Editing a nanobody against TnpV

The target is the TnpV protein from Bacillota, possibly a single domain of it: MAETFGIKYREENGIKYPVLEEEMNEEEIMAQLNRYGRRAAIHFKSLDPERYQVLLLNGKLFPMLQNIEKEAEEMHDHLMEQTVEKMRKTEQVRPEDTMAMASLRTQADMEVRRQVIEEMLQKLA

The starting nanobody, numbered sequentially rather than by an antibody scheme: QVQLQESGGGLVQAGGSLRLSCAVSGITSSNYSVYWYRQAPGKQRELVAIIFSFGITLYADSAKGRFTISRDNTKNTVYLQMDNLKPEDTAVYYCNARYRGESYWGQGTQVTVSS

The predicted pose of the binder on its target:
């Protein structure tokens, strides 16, 4: 699916047709979600499958998940900045040590993802 | 249509406190985040604090320990409590709501901190 200024498209026989977000099926929705959106969708479907289906059928599932995933990514970016700096000071790593900093960023990413997922899933309860 | 209205700005002496409010209308759920920004004369707009719809708050270094962002979902209003104000906090403060990939801005409220 292609997107131009917030309008999503699908292509059939070389012709692009607009796809309204309210008309997306589950497969199209999952393909458009980022890592956090997909995790939220899986959890929500498991937690409350009836409400999941209602939101899917009335076209409100994707807008809800899209909002959640965008907030999760913004939270991730801001927490990464704070977490890397905290870890750098704790481990006394010089910023110019590129290999050590790359290792710190990998560790921070894993911890931040865990924290963001935890917070995101609590919202879905 | 989504509308944001800031209030609570004014003139205050250094060391004092103000509470800014951002009243949000036109969003039928609490599933939005609010960012507070500020812009001093001749400077770029800078982030002050964020409150996400899932409750996490984040602060810029300049605000940490002195400012507190909070929300009251029953009033659809987000607050920025500013304590121990300094002259360098003088700026126009803007709230910015983010909902479903869209960004909505208030008109801004002036905060002036005198020495």
């Amino acid at each position: 699916m292609a997107e131009t200024f917030g309008i999503k498209y699908r292509e059939e026989n070389g012709i692009k047709y607009p796809v309204l977000e309210e008309e997306m099926n589950e497969e199209e929705i999952m393909a458009q979600l980022n890592r956090y959106g997909r995790r939220a969708a899986i959890h929500f479907k498991s937690l409350d499958p009836e409400r999941y289906q209602v939101l899917l059928l009335n076209g409100k599932l994707f807008p809800m998940l899209q909002n959640i995933e965008k907030e999760a990514e913004e939270m991730h970016d801001h927490l990464m900045e704070q977490t890397v700096e905290k870890m750098r000071k704790t481990e006394q790593v010089r910023p110019e040590d590129t290999m050590a900093m790359a290792s710190l960023r990998t560790q921070a990413d894993m911890e931040v993802r865990r924290q963001v997922i935890e917070e995101m899933l609590q919202k879905l309860a | 249509q989504v509308q944001l209205q800031e209030s609570g700005g004014g003139l205050v002496q250094a060391g004092g406190s103000l509470r800014l409010s951002c009243a949000v209308s036109g969003i039928t759920s609490s599933n939005y985040s609010v960012y507070w920004y500020r812009q001093a004369p001749g400077k770029q707009r800078e982030l002050v604090a964020i409150i996400f719809s899932f409750g996490i708050t984040l602060y810029a270094d300049s605000a940490k320990g002195r400012f507190t962002i909070s929300r009251d979902n029953t009033k659809n209003t987000v607050y920025l409590q500013m304590d121990n104000l300094k002259p360098e906090d003088t700026a126009v403060y803007y709230c910015n709501a983010r909902y479903r990939g869209e960004s909505y801005w208030g008109q801004g409220t002036q905060v002036t901190v005198s020495s």

Nothing here was measured in an experiment; all structures and effects on binding are computational predictions.

The first candidate changed tyrosine 59 to lysine in the binder's CDR2. The starting design could not be placed reliably on the target, so the tyrosine had no known partner. Predicted binding worsened. The candidate was no easier to place, leaving no contacts to explain the result.

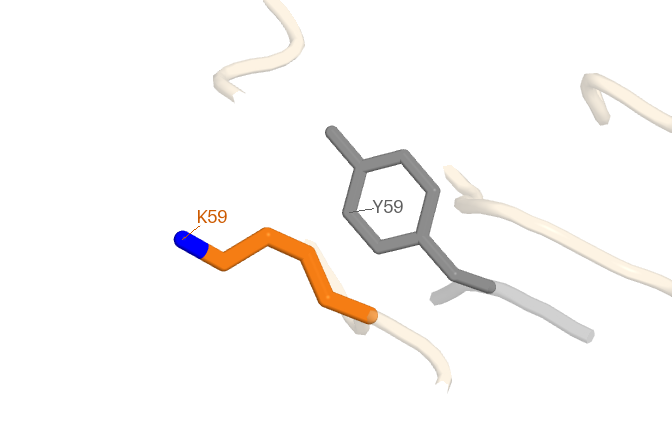
Tyrosine 59 to lysine, with the old side chain gray and the new one orange; target residues, blue in these close-ups, are too distant to appear. Dashes in these pictures mark polar contacts in a single prediction; the description keeps to bonds found in a majority of the models.

The next edit was serine 33 to histidine in CDR1, again at a residue with no established contacts. In the prediction it was a setback. The binder's position stayed uncertain, and so did the cause.

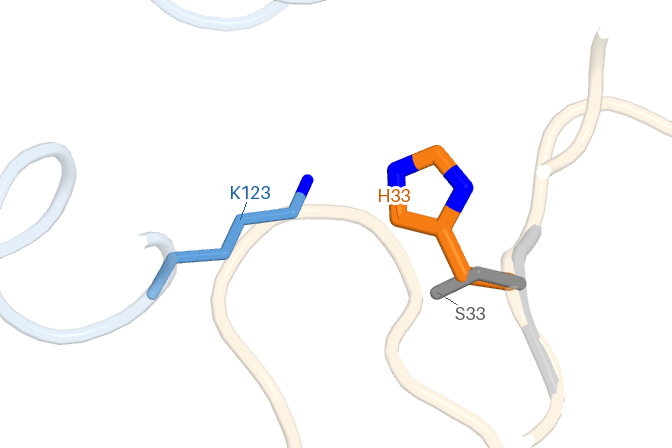
Serine 33 to histidine, with target Lys123 and the old binder overlaid on the new pose.

Leucine 58 to isoleucine altered another CDR2 residue whose partners were unknown. Computed affinity increased, and this candidate became the parent sequence. The binder now had a credible pose, with its Ile58 against target His78 and Leu79. Isoleucine branches closer to the backbone than leucine does, which may have steadied the strand or better fitted this helical surface.

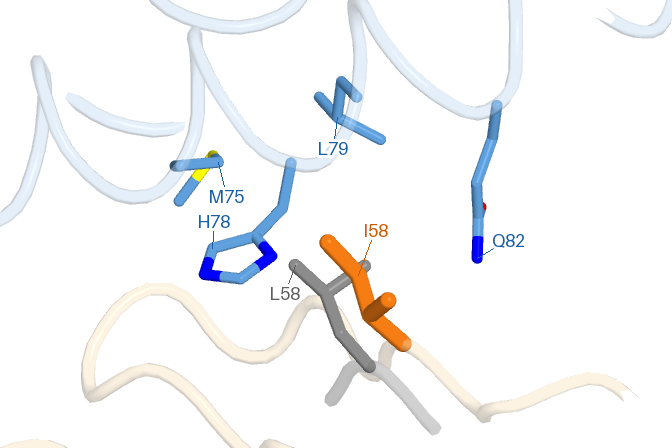
Leucine 58 to isoleucine, with target Met75, His78, Leu79 and Gln82.

Phenylalanine 52 to tyrosine added a hydroxyl to a CDR2 ring that lay against target Glu71, Glu74 and Met75. Modelled binding worsened sharply, and the pose became unreliable. The ring probably occupied a snug site with little room for an extra polar group.

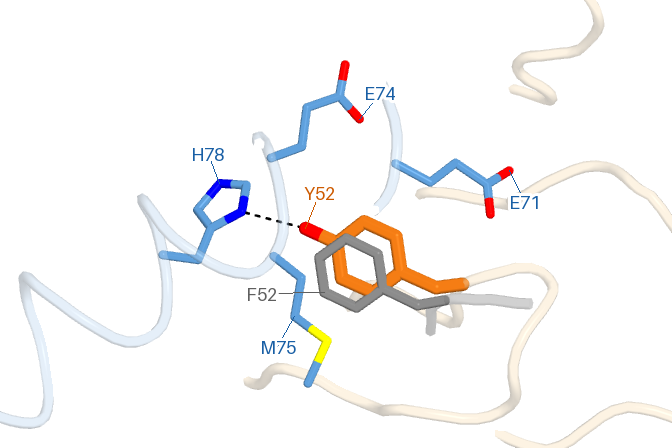
Phenylalanine 52 to tyrosine, with target Glu71, Glu74, Met75 and His78.

Phenylalanine 52 to aspartate replaced that same ring with a short acid. This was a large predicted setback, with no dependable pose. Aspartate likely gave up the nonpolar contact with target Met75 while bringing negative charge close to the glutamates.

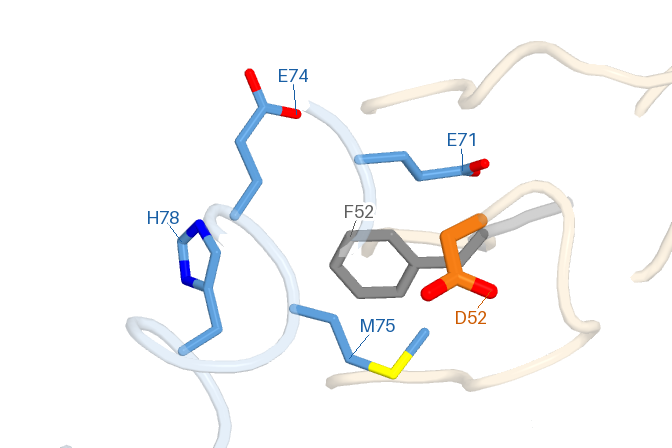
Phenylalanine 52 to aspartate, overlaid on the earlier pose, with target Glu71, Glu74, Met75 and His78.

Tyrosine 35 to arginine changed a CDR1 residue that hydrogen-bonded to target Glu74. Expected affinity fell far below that of the parent sequence, and the binder could no longer be placed with confidence. Arginine can pair with glutamate, but charge was apparently no substitute for the shape of the tyrosine.

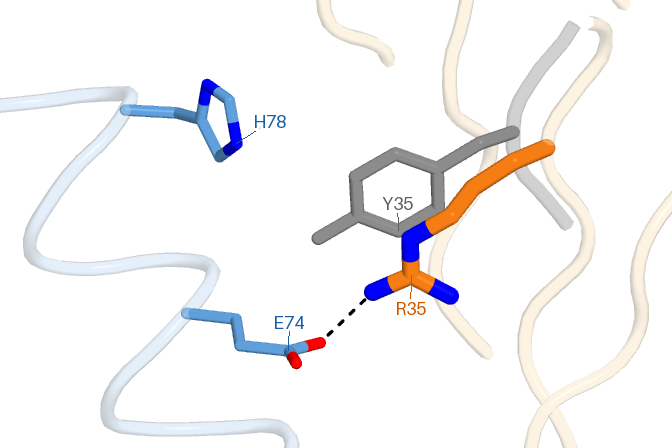
Tyrosine 35 to arginine, with target Glu74 and His78.

Tyrosine 35 to asparagine put a small amide in place of the same partner of target Glu74. Predicted binding worsened greatly, and the pose was again uncertain. Taken with the arginine result, this suggested that the rigid ring mattered, beyond any ability to donate a hydrogen bond.

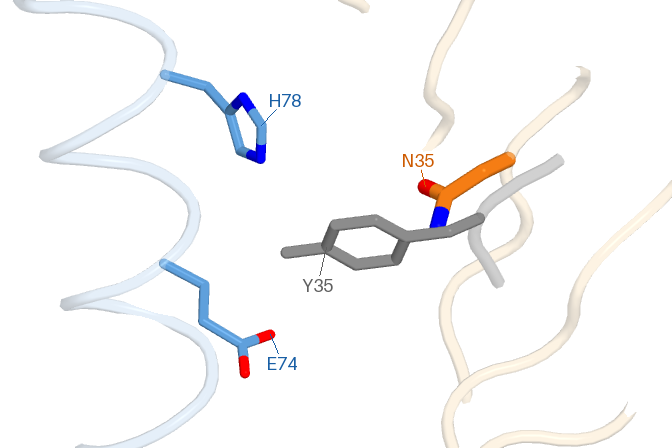
Tyrosine 35 to asparagine, with target Glu74 and His78.

Isoleucine 56 to methionine edited a CDR2 residue resting against target Met75 and Glu119. It was a large computed improvement and gave the new parent sequence. The pose shifted, and Met56 kept those neighbors while reaching target Glu71, Ala72 and Met120. A flexible, unbranched chain probably fitted better between these helical stretches. Binder Ser53 gained a hydrogen bond to target Asn67, while binder Phe54 met target Leu124 and traded packing against target Glu71 for a backbone hydrogen bond to it. Hydrogen bonds from the binder's Asn31 backbone to target Asn67 and from its Tyr35 to target Glu74 were lost.

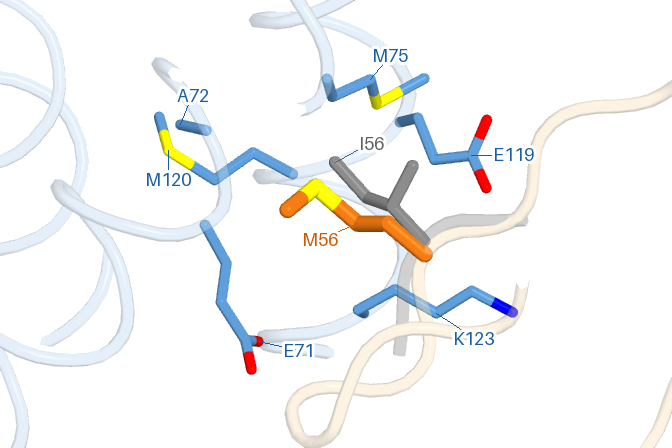
Isoleucine 56 to methionine, with target Glu71, Ala72, Met75, Glu119, Met120 and Lys123, and the old binder overlaid on the new pose.

Tyrosine 59 to tryptophan enlarged a residue that now hydrogen-bonded to target Gln82 through its backbone. Modelled affinity decreased steeply. That bond survived, but one between the backbone of binder Gly55 and target Lys123 disappeared. The effect may have been indirect, through the shape of CDR2; the contacts did not settle it.

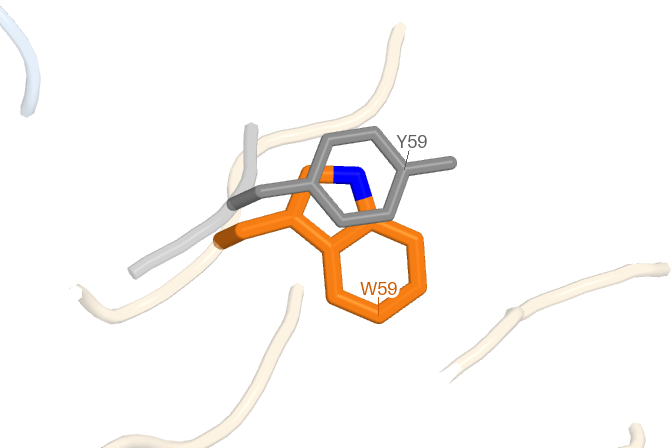
Tyrosine 59 to tryptophan, with no target residue near enough to draw.

Asparagine 31 to aspartate placed a charge on a CDR1 residue that only grazed target Asn67. Predicted binding held about level, and the parent sequence was retained. Asp31 made no lasting contact with the target, so this position probably contributed little in that pose.

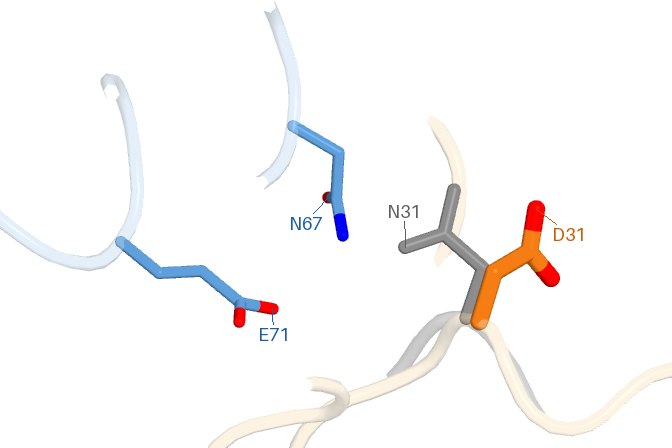
Asparagine 31 to aspartate, with target Asn67 and Glu71.

Phenylalanine 52 to histidine offered a smaller, polar ring to target Glu71, Glu74 and Met75, which the phenylalanine still touched. The computed result was a severe setback, and no trustworthy pose remained. Every replacement tried here was more polar than phenylalanine, suggesting that the site preferred a plain hydrocarbon ring despite the nearby acids.

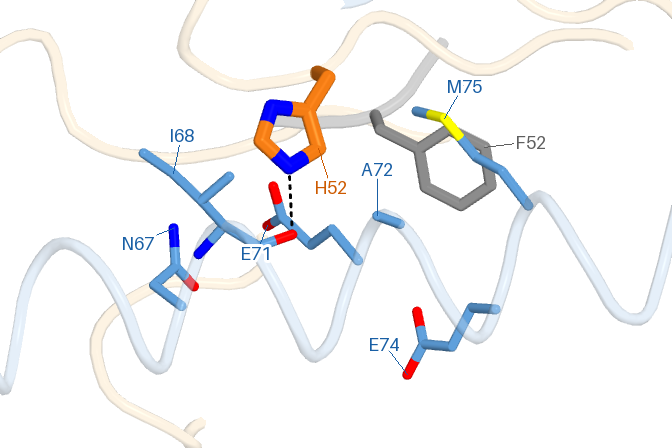
Phenylalanine 52 to histidine, with target Asn67, Ile68, Glu71, Ala72, Glu74 and Met75.

Glycine 55 to alanine added a methyl group where the CDR2 backbone hydrogen-bonded to target Lys123. Expected affinity decreased greatly. Ala55 had no stable target contact, binder Met56 left target Ala72, and binder Thr57 lost its backbone bond to target Glu119, although binder Tyr35 regained target Glu74. Glycine allows backbone angles that strain other residues, and the loop may have depended on them.

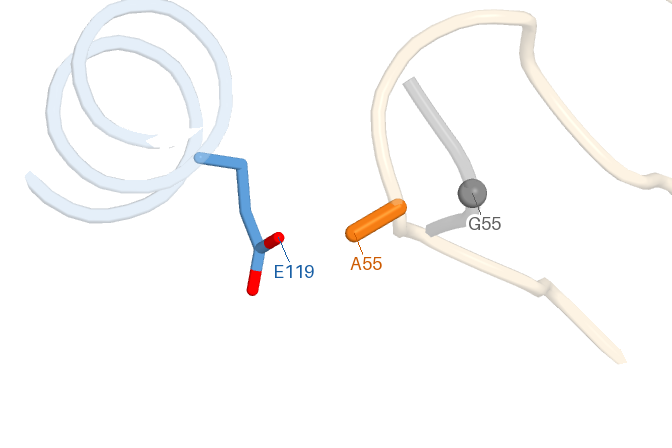
Glycine 55 to alanine, with target Glu119 and the old binder overlaid on the new pose.

Serine 53 to isoleucine changed a CDR2 residue whose hydroxyl bonded to target Asn67 and Glu71 and whose backbone also bonded to Glu71. Predicted binding became much worse. Ile53 kept the backbone bond and leaned against Glu71, but that packing apparently could not replace the hydroxyl's hydrogen bonds.

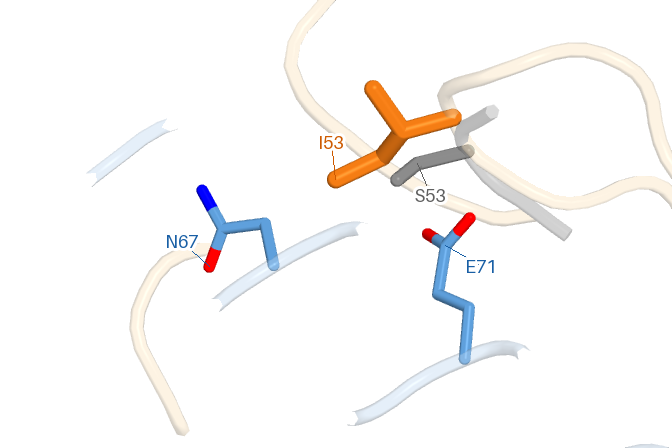
Serine 53 to isoleucine, with target Asn67 and Glu71.

Methionine 56 to tryptophan put a bulky ring where the side chain met target Glu71, Ala72, Met75, Glu119 and Met120. The modelled outcome was a major setback. Trp56 reached target Lys123 but lost Ala72. Binder Phe54 left target Leu124, and the backbone bonds from binder Gly55 and Thr57 to target Lys123 and Glu119 broke. The ring probably sat less deeply and pushed the loop away.

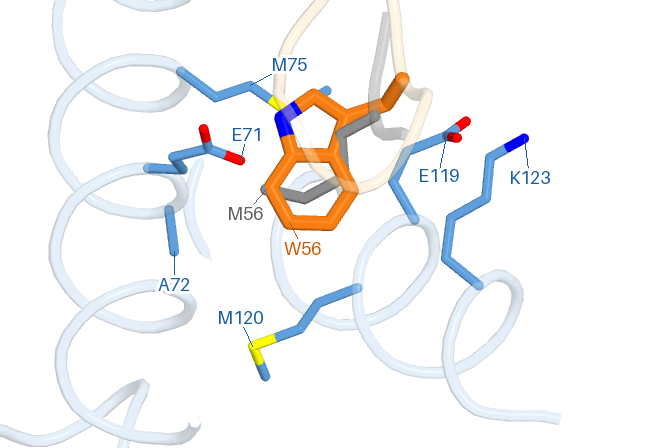
Methionine 56 to tryptophan, with target Glu71, Ala72, Met75, Glu119, Met120 and Lys123.

Methionine 56 to leucine tested a shorter, branched chain among the same target neighbors. Computed affinity dropped far below that of the parent sequence, and the pose became doubtful. Since isoleucine and tryptophan also trailed methionine, the site seemed to reward slender reach more than hydrophobicity alone.

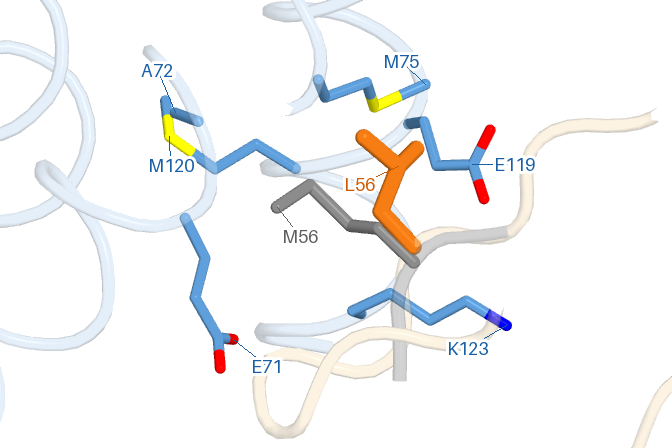
Methionine 56 to leucine, overlaid on the earlier pose, with target Glu71, Ala72, Met75, Glu119, Met120 and Lys123.

Phenylalanine 54 to isoleucine altered a CDR2 residue that touched target Ile68, Lys123 and Leu124 and bonded to target Glu71 through its backbone. Predicted binding improved greatly, making this the parent sequence. Ile54 kept all of these except Leu124. Binder Asn31 and Tyr35 formed hydrogen bonds to target Asn67 and Glu74, respectively, and binder Arg98 in CDR3 made a salt bridge with Glu74. The smaller side chain may have let the other loops settle closer. Binder Gly55 lost its bond to target Lys123, which was evidently dispensable.

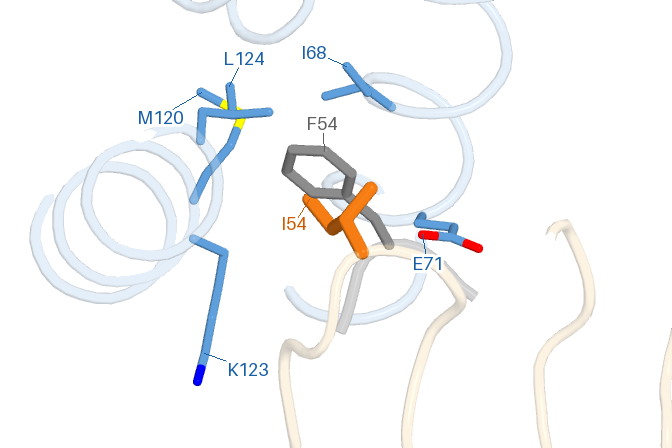
Phenylalanine 54 to isoleucine, with target Ile68, Glu71, Met120, Lys123 and Leu124.

Serine 53 to asparagine substituted a larger polar group for the hydroxyl bonded to target Asn67 and Glu71. This was a predicted setback. Asn53 kept the bond to Asn67 and the backbone bond to Glu71, but its side chain no longer bonded to Glu71, and binder Arg98 lost its salt bridge with target Glu74. As with isoleucine, the likely problem was that the replacement could not bridge both partners as serine did.

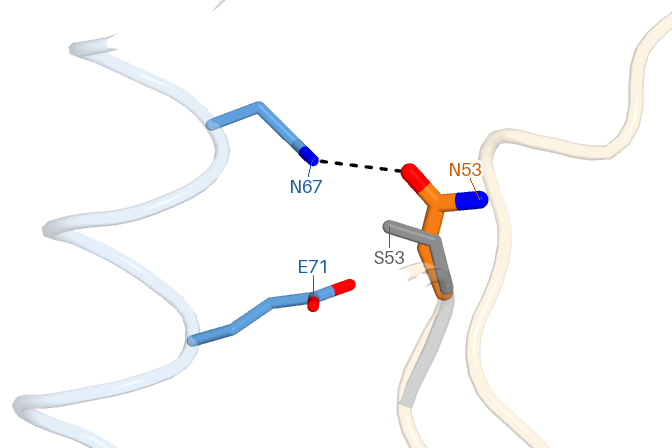
Serine 53 to asparagine, with target Asn67 and Glu71.

The best design carried leucine 58 to isoleucine, isoleucine 56 to methionine and phenylalanine 54 to isoleucine. It had a confidently modelled interface and far better predicted binding than the start.

Its sequence was: QVQLQESGGGLVQAGGSLRLSCAVSGITSSNYSVYWYRQAPGKQRELVAIIFSIGMTIYADSAKGRFTISRDNTKNTVYLQMDNLKPEDTAVYYCNARYRGESYWGQGTQVTVSS

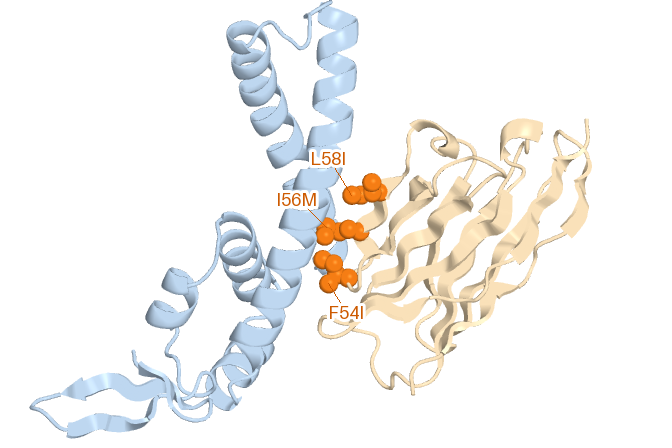
The final complex, with the target pale blue, the binder pale orange and the side chains changed from the start as orange spheres.

The predictions favored a binder whose CDR2 laid well-fitted nonpolar side chains along the target's helices. These were Phe52 against target Glu71, Glu74 and Met75; a compact Ile54 against target Ile68 and Lys123; a flexible Met56 reaching target Met75 and Met120; and Ile58 against target Met75 and His78, with binder Ile50 also touching His78.

Around this core, they favored a small hydroxyl at binder position 53 for target Asn67 and Glu71, glycine at 55, and tyrosine at 35, which shared target Glu74 with binder Arg98. The backbones of binder residues 54, 57 and 59 bonded to target Glu71, Glu119 and Gln82, respectively. Binder Asn31 and framework Lys64 added bonds to target Asn67 and Gln82. The predictions argued against polar replacements at binder position 52, branched or bulky ones at 56, larger residues at 53 or 55, and the substitutions tried for Tyr35 and Tyr59.